# Substitutions in a minibinder against a Strigomonas culicis small heat shock protein

The target is heat shock protein family B (small), member 11, from Strigomonas culicis.

Target sequence: MPSQRINLDVSFITFHDDECPGSNITDKNSKTFVVTTGGYPQEVLLVTRASSAKFAKITMVFEGVKDFVLEKCRVNETAFEVIAERSLPMGDGKEGKQRQTEVLDLDPESVGKDIRMLRLRILSGYKDFAAIFNVDAIGEESEQQMVVLESRPEVNL

Starting binder: GIRYVNLSDEELALALRAIAELRRAPNVEIKLVQKDRARNTVAIEFRRGGRTYNATVYRDGDVEISDRSLFKERARSNQ

Computed backbone of the complex, before any changes:
């Protein structure tokens, strides 16, 4: 089963910075980042560019994050459900680096199956602000079905 | 800029007192005032001298200021 990068777009964020657009989170460029406004929680909503995807691995790179929750919403669903809760140490400072890298391995046939959206919730941090450098995902994208619009489905009660 | 979020009357009073204190310095521009639900504080984003700050206003009226521009500079240099 081929693993490929899943294209994610930022649909919503709770903070704004003209110099650091939300698209920096998913541009696959380790030199770009966003910084939250002061306080918590802060949220990022990510949507697959394809109709859905099977997620095998999610990599997130932060600075200043303590507690976060990553949630998913499957295609044809409206509820988010938690796929990871983490409490991170304040970066190890090794070689002067303050970045926090979190890698989540998912079973694309169960937990990672048929995902349409991810919601990253930063619940707390070591400072008033946090930075997000990247959210990257690997797996298999699904194409949108061609739907013949000849009739409406019967509504089941 | 945005100067309003949904605050209780008590939170608004805290915010207004903190803003008055911040504005004792010249060239302070308030950008955003909102509830920090995680800490039960009021967060005030303001600019001064081309830099951006956050003022955290606690329920007892204490105010702590953090330098957002500095955090951003450190994040950039840590690449």
């Amino acid at each position: 089963m081929p693993s490929q990068r899943i294209n994610l777009d930022v649909s919503f964020i709770t903070f704004h910075d003209d110099e650091c657009p939300g698209s920096n989170i998913t541009d696959k460029n380790s030199k770009t980042f966003v910084v939250t406004t002061g306080g918590y929680p802060q949220e990022v909503l990510l949507v697959t560019r394809a109709s859905s995807a099977k997620f095998a691995k999610i990599t997130m790179v932060f600075e200043g994050v303590k507690d976060f929750v990553l949630e998913k919403c499957r295609v044809n669903e409206t509820a988010f459900e938690v796929i990871a809760e983490r409490s991170l140490p304040m970066g190890d400072g090794k070689e002067g680096k303050q970045r926090q890298t979190e890698v989540l391995d998912l079973d694309p046939e169960s937990v990672g199956k048929d995902i349409r959206m991810l919601r990253l919730r930063i619940l707390s941090g070591y400072k008033d602000f946090a930075a997000i450098f990247n959210v990257d995902a690997i797996g298999e994208e699904s194409e949108q079905q061609m739907v013949v619009l000849e009739s409406r489905p019967e509504v089941n009660l | 800029g945005i100067r309003y979020v949904n605050l209780s009357d008590e939170e608004l009073a805290l915010a207004l007192r903190a803003i008055a204190e911040l504005r004792r310095a010249p060239n302070v521009e308030i950008k955003l005032v909102q509830k920090d639900r995680a800490r039960n504080t009021v967060a005030i984003e303001f600019r001064r001298g081309g830099r951006t700050y956050n003022a955290t206003v606690y329920r007892d009226g204490d105010v702590e200021i953090s330098d957002r521009s500095l955090f951003k500079e450190r994040a950039r240099s840590n690449q």

No binding measurements enter this account, and every structure and effect is a prediction.

## Round 1: Phe71→Leu, Arg74→Lys, Gln79→Arg

Predicted binding under Phe71→Leu, Arg74→Lys and Gln79→Arg was badly impaired, and the starting binder remained the working design. The variant could not be docked reliably. Binder Phe71, in the second helix, had rested on target Val35, Lys127, Phe129, Ala130 and Ala131. Leucine may underfill that largely hydrophobic patch, though the other substitutions could also be responsible.

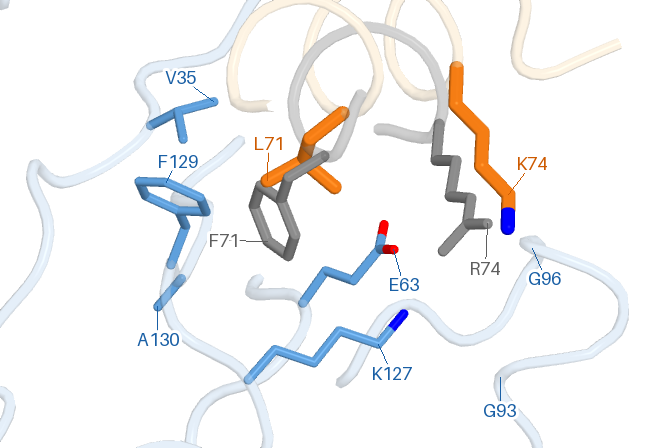
Phe71→Leu and Arg74→Lys near target Val35, Lys127 and Phe129, with old side chains gray, new ones orange and target residues blue. Here and below, any dashes link polar atoms that lie close in one sampled model; some don't hold up in repeat predictions, and the text doesn't count them.

## Round 2: Arg37→Gln, Arg39→Phe

The Arg37→Gln and Arg39→Phe changes seemed to hurt predicted binding and were dropped. In this binder loop, Gln37 kept the backbone hydrogen bond to target Tyr40 and added packing on Pro41. Phe39, being uncharged, lost the salt bridge to target Asp128, which was the likelier cost.

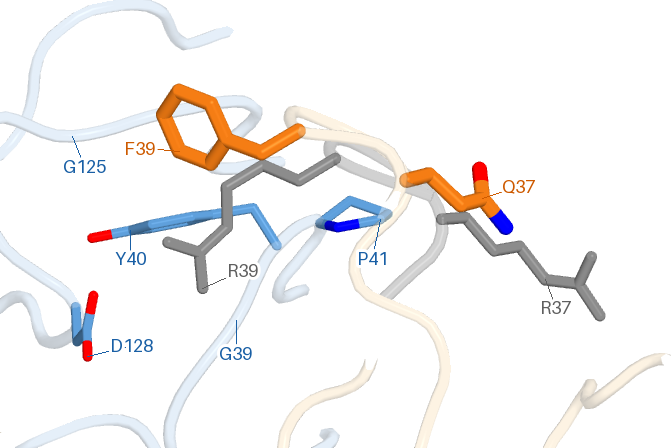
Arg37→Gln and Arg39→Phe with target Tyr40, Pro41 and Asp128.

## Round 3: Ala43→Glu, Phe71→Tyr, Arg76→Met

Think of Ala43→Glu, Phe71→Tyr and Arg76→Met as a large predicted downgrade, and one that was discarded. No dependable complex emerged. Tyrosine may have pushed a hydroxyl into the greasy patch under binder Phe71, or glutamate may have crowded target Gly38, which Ala43 had only grazed.

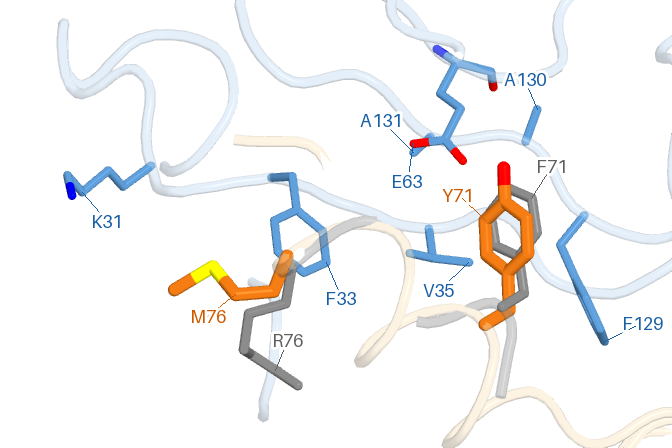
Phe71→Tyr and Arg76→Met near target Phe33, Val35 and Phe129.

## Round 4: Asp36→Leu, Ser66→Phe, Gln79→Ile

Asp36→Leu, Ser66→Phe and Gln79→Ile appeared to impair modelled binding severely and were rejected. The binder's placement became uncertain. Its Asp36 had hydrogen-bonded to the backbone of target Tyr40, and its Ser66 to target Asp128. Hydrophobic side chains can make neither bond, a plausible explanation.

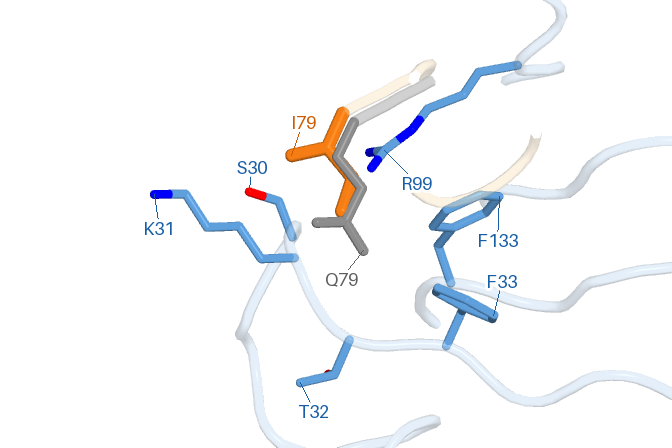
Gln79→Ile near target Lys31 and Phe33.

## Round 5: Asn54→Thr, Ala75→Met

With Asn54→Thr and Ala75→Met present, the binder's grip was predicted to stay about the same, so neither was adopted. Binder Met75 reached beyond target Phe33 to Glu63 and Ala131, among others. Thr54 hydrogen-bonded to the backbone of target Gly38 instead of Asp128, while some bonds to target Tyr40 disappeared. Gains and losses may have cancelled.

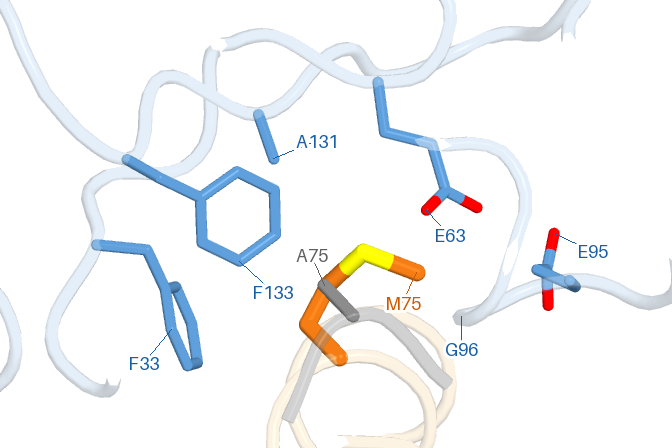
Ala75→Met with target Phe33, Glu63 and Ala131.

## Round 6: Arg39→Asn, Ser66→Asn

Computed binding under Arg39→Asn and Ser66→Asn was impaired, and the working design stood. Binder Asn66 reproduced serine's contacts with target Asp128 and Phe129, but Asn39 had no lasting partner. As in round 2, losing the salt bridge to Asp128 was the natural suspect.

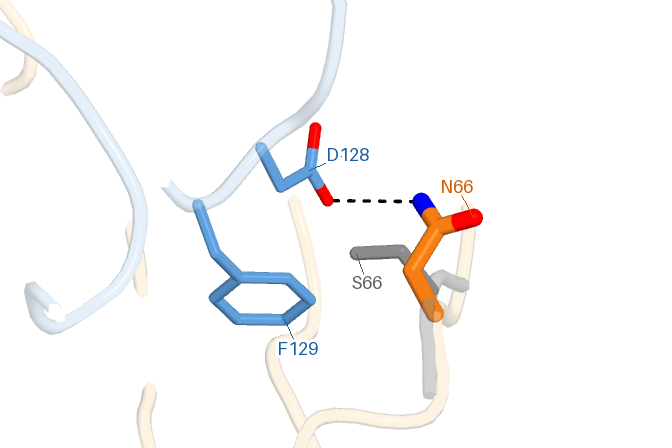
Ser66→Asn beside target Asp128 and Phe129.

## Round 7: Phe71→Val, Gln79→Pro

The Phe71→Val and Gln79→Pro changes seemed to weaken predicted binding and were set aside. Binder Val71 still touched target Val35 and Phe129 but no longer reached Lys127, Ala130 or Ala131, suggesting it was too small. Pro79, at the binder's tail, also gave up packing on target Lys31.

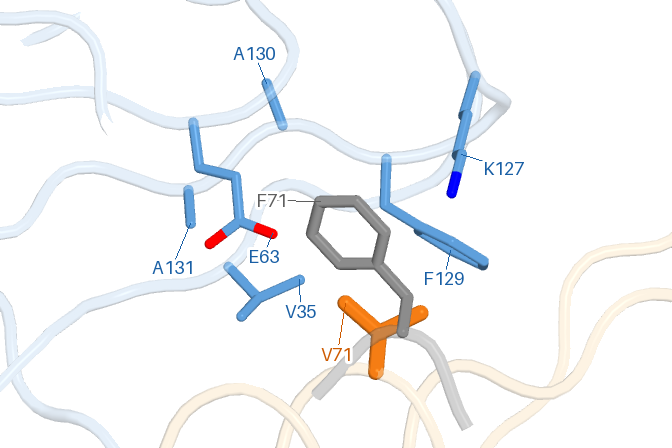
Phe71→Val with target Val35, Phe129, Ala130 and Ala131.

## Round 8: Glu45→Asp, Ala75→Leu

Think of Glu45→Asp and Ala75→Leu as a predicted upgrade, and both entered the working design. Binder Asp45, on the third strand, settled against target Thr37, which glutamate had only brushed. Leu75 covered target Phe33 and reached Glu63, while binder Arg74 gained a salt bridge to target Glu95. Closer packing probably outweighed the hydrogen bonds lost elsewhere, but neither substitution was tested alone.

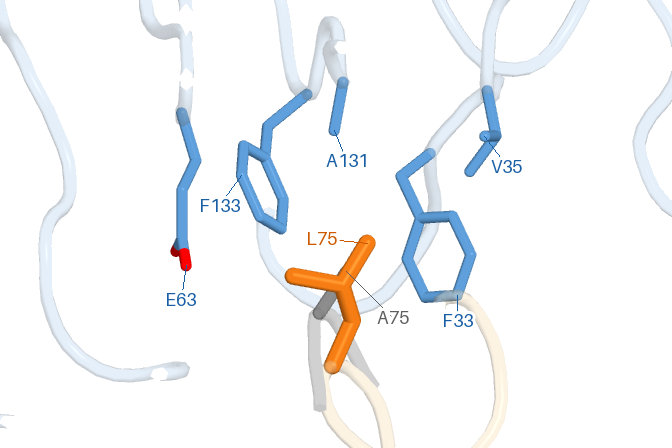
Ala75→Leu with target Phe33 and Glu63.

## Round 9: Arg68→Asn, Leu75→Phe

Arg68→Asn and Leu75→Phe appeared to damage computed binding heavily and were not kept. No trustworthy pose was found. From the second helix, binder Arg68 had formed a salt bridge with target Asp17 and hydrogen bonds to the backbone of Val35 and Thr36. Asparagine lacks that reach and charge, although the bulkier Phe75 may have contributed.

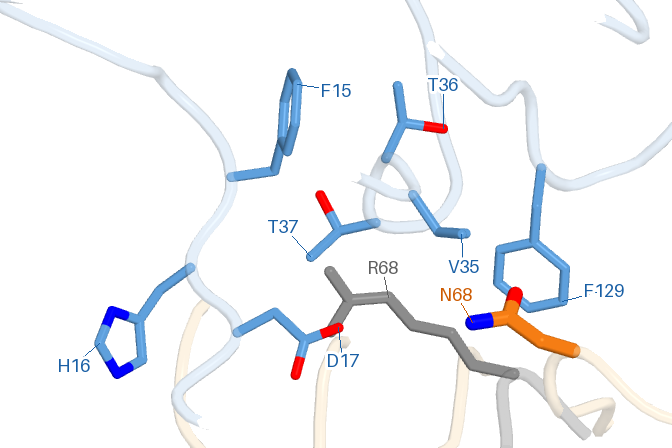
Arg68→Asn, with the variant laid onto the earlier pose, near target Asp17, Val35 and Thr36.

## Round 10: Thr56→His, Asn78→Leu

Given Thr56→His and Asn78→Leu, the binder's hold was expected to loosen, and both were dropped. Binder position 56 made only glancing contact either way. Asn78 had hydrogen-bonded to the backbone of target Glu95 and packed on Gly96 and Lys97. Leucine lost those interactions, suggesting that this loop suits a polar partner.

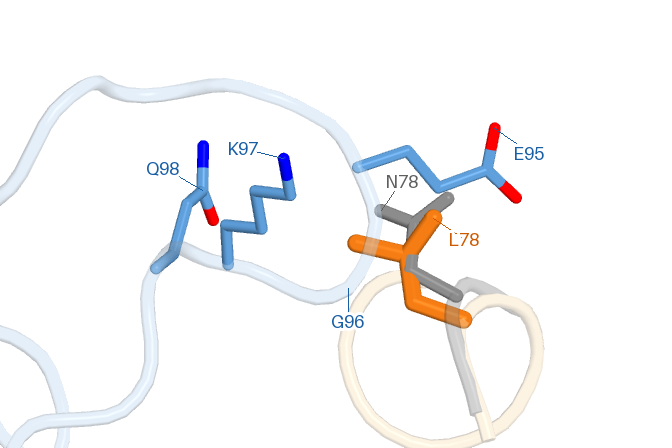
Asn78→Leu beside target Glu95, Gly96 and Lys97.

## Round 11: Glu29→Arg, Arg37→Glu

Predicted binding under Glu29→Arg and Arg37→Glu was improved, and both were carried forward. The contacts did not explain why. Binder position 29 had no stable target partner before or after, and Glu37 kept arginine's backbone bond to target Tyr40 and packing on Pro41.

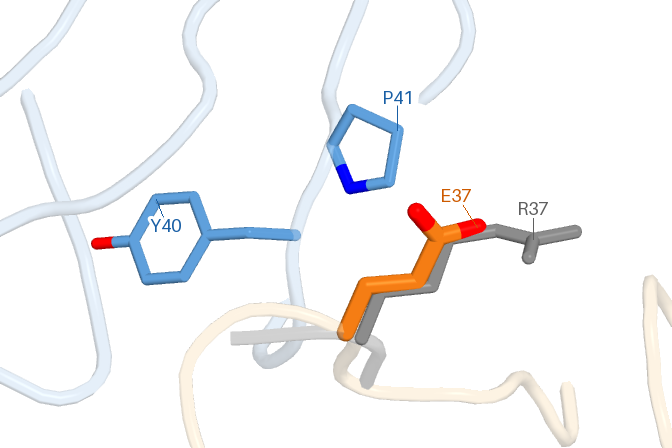
Arg37→Glu with target Tyr40 and Pro41.

## Round 12: Glu37→Ala, Leu75→Asn

The Glu37→Ala and Leu75→Asn changes seemed to hurt greatly in the prediction and were discarded. Binder Ala37 retained the backbone bond to target Tyr40 but lost packing on Pro41. Asn75 lay against target Phe33 and Phe133, where a polar amide is probably a poor replacement for leucine.

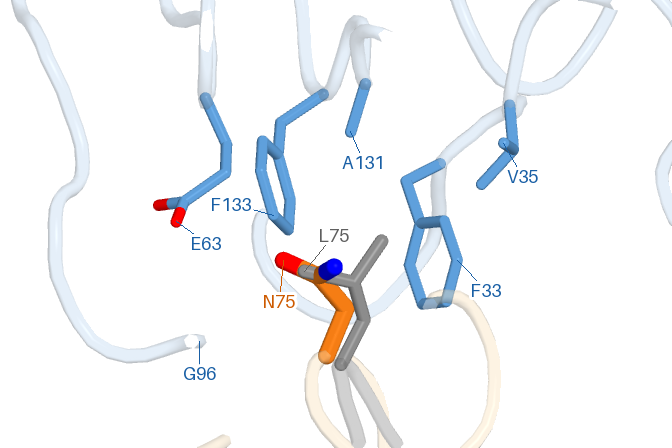
Leu75→Asn with target Phe33 and Phe133.

## Round 13: Lys35→Pro, Arg68→Lys

Think of Lys35→Pro and Arg68→Lys as a steep downgrade to modelled binding, so the working design stayed put. Binder Lys68 preserved the salt bridge to target Asp17 but lost the bonds to the Val35 and Thr36 backbone. Charge alone apparently could not replace arginine's branched hydrogen-bond donor, though Pro35 may also have strained the binder's second strand.

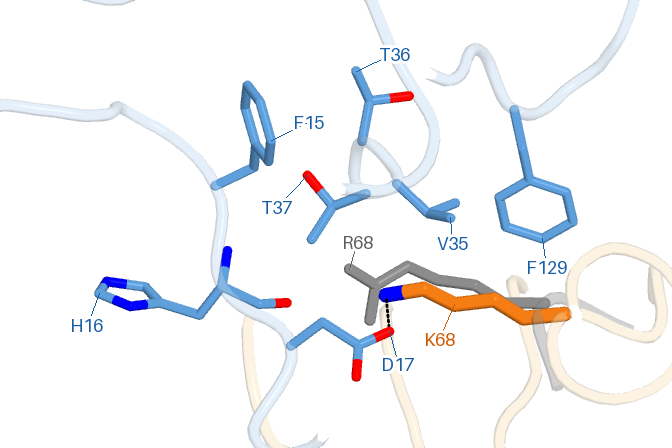
Arg68→Lys with target Asp17, Val35 and Thr36.

## Round 14: Glu10→Ala, Gln34→Lys, Asp67→Ser

Glu10→Ala, Gln34→Lys and Asp67→Ser appeared to improve predicted binding, and all joined the working design. Binder Gln34 had merely skimmed the target, whereas Lys34 hydrogen-bonded to the backbone of target Gly39 and Pro41, whose carbonyls would suit its amine. Binder Arg68 also gained a bond to the backbone of target Phe15. Positions 10 and 67 made little or no contact, so Lys34 was the most visible contributor, though an unproven one.

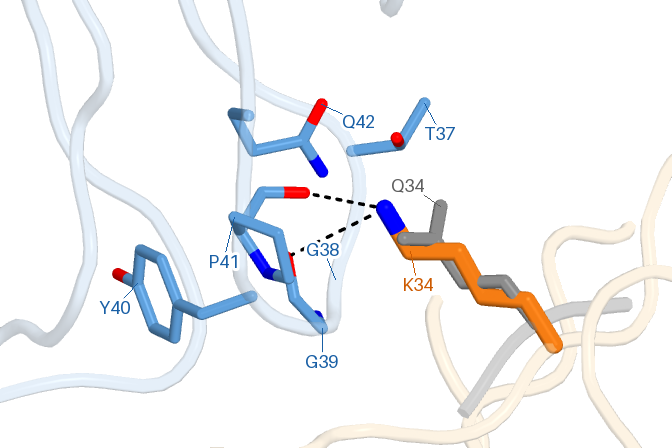
Gln34→Lys with target Gly39, Tyr40 and Pro41.

## Round 15: Asp45→Leu, Arg68→Phe

With Asp45→Leu and Arg68→Phe in place, the binder's hold was predicted to loosen sharply, and neither was retained. Binder Leu45 still packed on target Thr37. Phe68 occupied roughly arginine's site but made neither its backbone hydrogen bonds nor its salt bridge to target Asp17, so filling the space seemed insufficient.

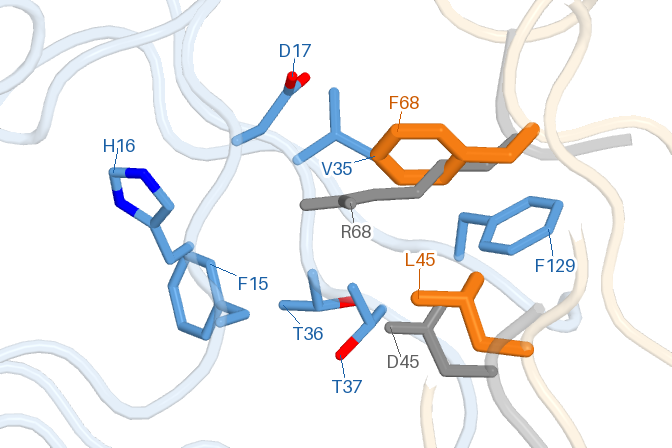
Arg68→Phe and Asp45→Leu with target Asp17, Val35 and Thr37.

## Round 16: Ala38→Ile, Asp45→Tyr, Leu75→Phe

Computed binding under Ala38→Ile, Asp45→Tyr and Leu75→Phe was greatly impaired, and the set was rejected. Binder Ile38 lost alanine's close fit against target Tyr40 and Ser124, while Tyr45 stayed on target Thr37. Phe75 spread from target Phe33 to Glu63, Ala131 and Phe133, but binder Arg68 lost its bond to target Phe15. The added bulk may have unsettled neighbouring contacts.

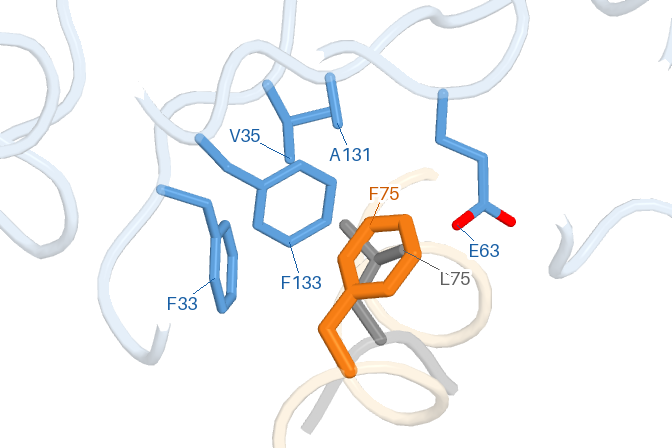
Leu75→Phe with target Phe33, Glu63, Ala131 and Phe133.

## Round 17: Asp36→Asn, Arg76→Lys

The Asp36→Asn and Arg76→Lys changes seemed to do little to predicted binding and were not adopted. Binder Asn36 kept the contacts with target Gly39 and Tyr40, and Lys76 still lay on target Phe33. Those interactions apparently required neither aspartate's charge nor arginine's particular tip.

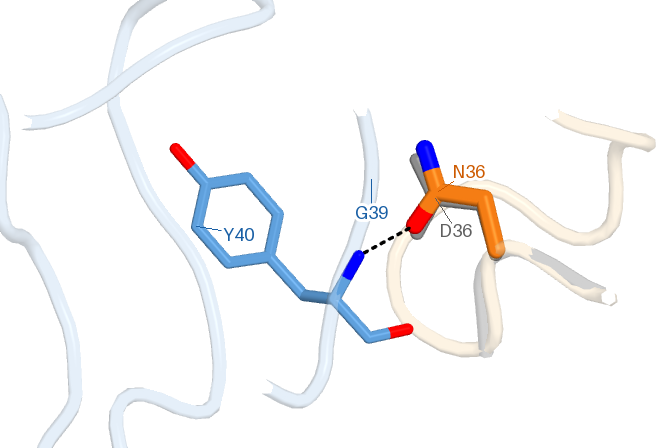
Asp36→Asn with target Gly39 and Tyr40.

## Round 18: Lys34→Pro, Glu37→Asp, Ser67→Asp

Think of Lys34→Pro, Glu37→Asp and Ser67→Asp as a major predicted downgrade, which left the working design unchanged. The pose shifted. Binder Pro34 lost the bonds to target Gly39 and Pro41, Asp37 lost its hold on target Tyr40 and Pro41, and position 67 remained peripheral. Proline, which has no amine to offer and fits strands poorly, may have dislodged this whole edge.

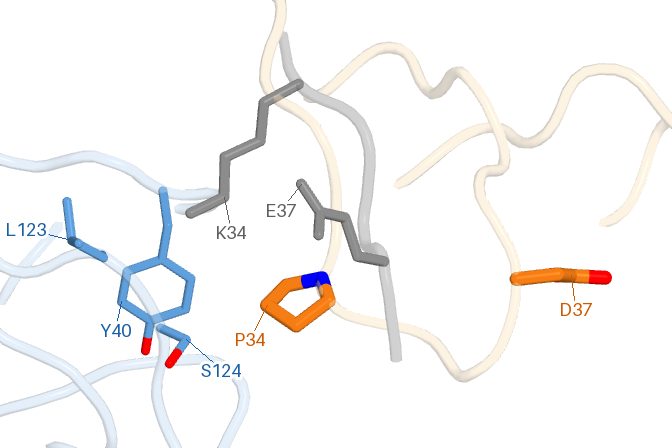
Lys34→Pro and Glu37→Asp near target Tyr40, Leu123 and Ser124, with the old binder laid onto the new pose.

## The final design

The best design came from round 14 and carried Glu10→Ala, Glu29→Arg, Gln34→Lys, Arg37→Glu, Glu45→Asp, Asp67→Ser and Ala75→Leu. It was predicted to bind far better than the starting binder, with a confidently modelled interface.

Final binder: GIRYVNLSDAELALALRAIAELRRAPNVRIKLVKKDEARNTVAIDFRRGGRTYNATVYRDGDVEISSRSLFKERLRSNQ

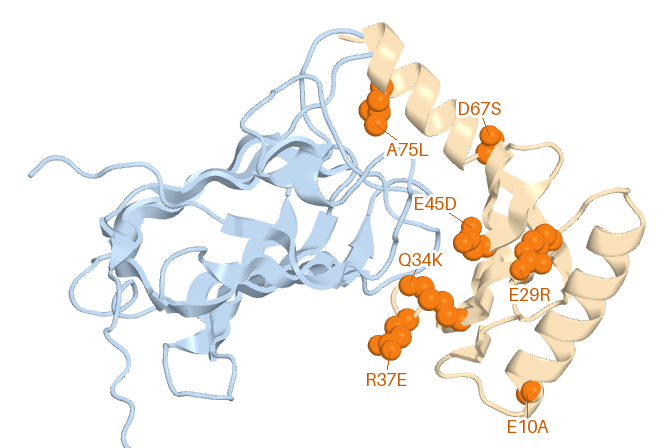
The final complex, with the target pale blue, the binder pale orange and side chains that differ from the start as orange spheres.

## What this target wants

Since substitutions came in groups, these preferences are inferences. On the binder's second helix, the predictions favor Arg68 for target Asp17 and the nearby backbone, Phe71 for the patch around target Val35 and Phe129, and a medium aliphatic residue such as Leu75 on target Phe33. Binder Lys72, never varied, paired with target Asp17 and Glu19, and polar Asn78 suited the loop around target Gly96.

Along the target's Thr37 to Pro41 loop, the predictions favor binder Lys34 as a hydrogen-bond donor, Asp or Asn at 36, Glu37 with its backbone bond, a small Ala38 and a compact Asp45. Target Asp128 appears best served by a positive Arg39 and a small polar Ser66.

The predictions argue against replacing binder Arg39, Arg68 or Phe71, putting proline in the second strand, placing asparagine or phenylalanine at 75, and trading hydrogen-bonding side chains for hydrophobic bulk.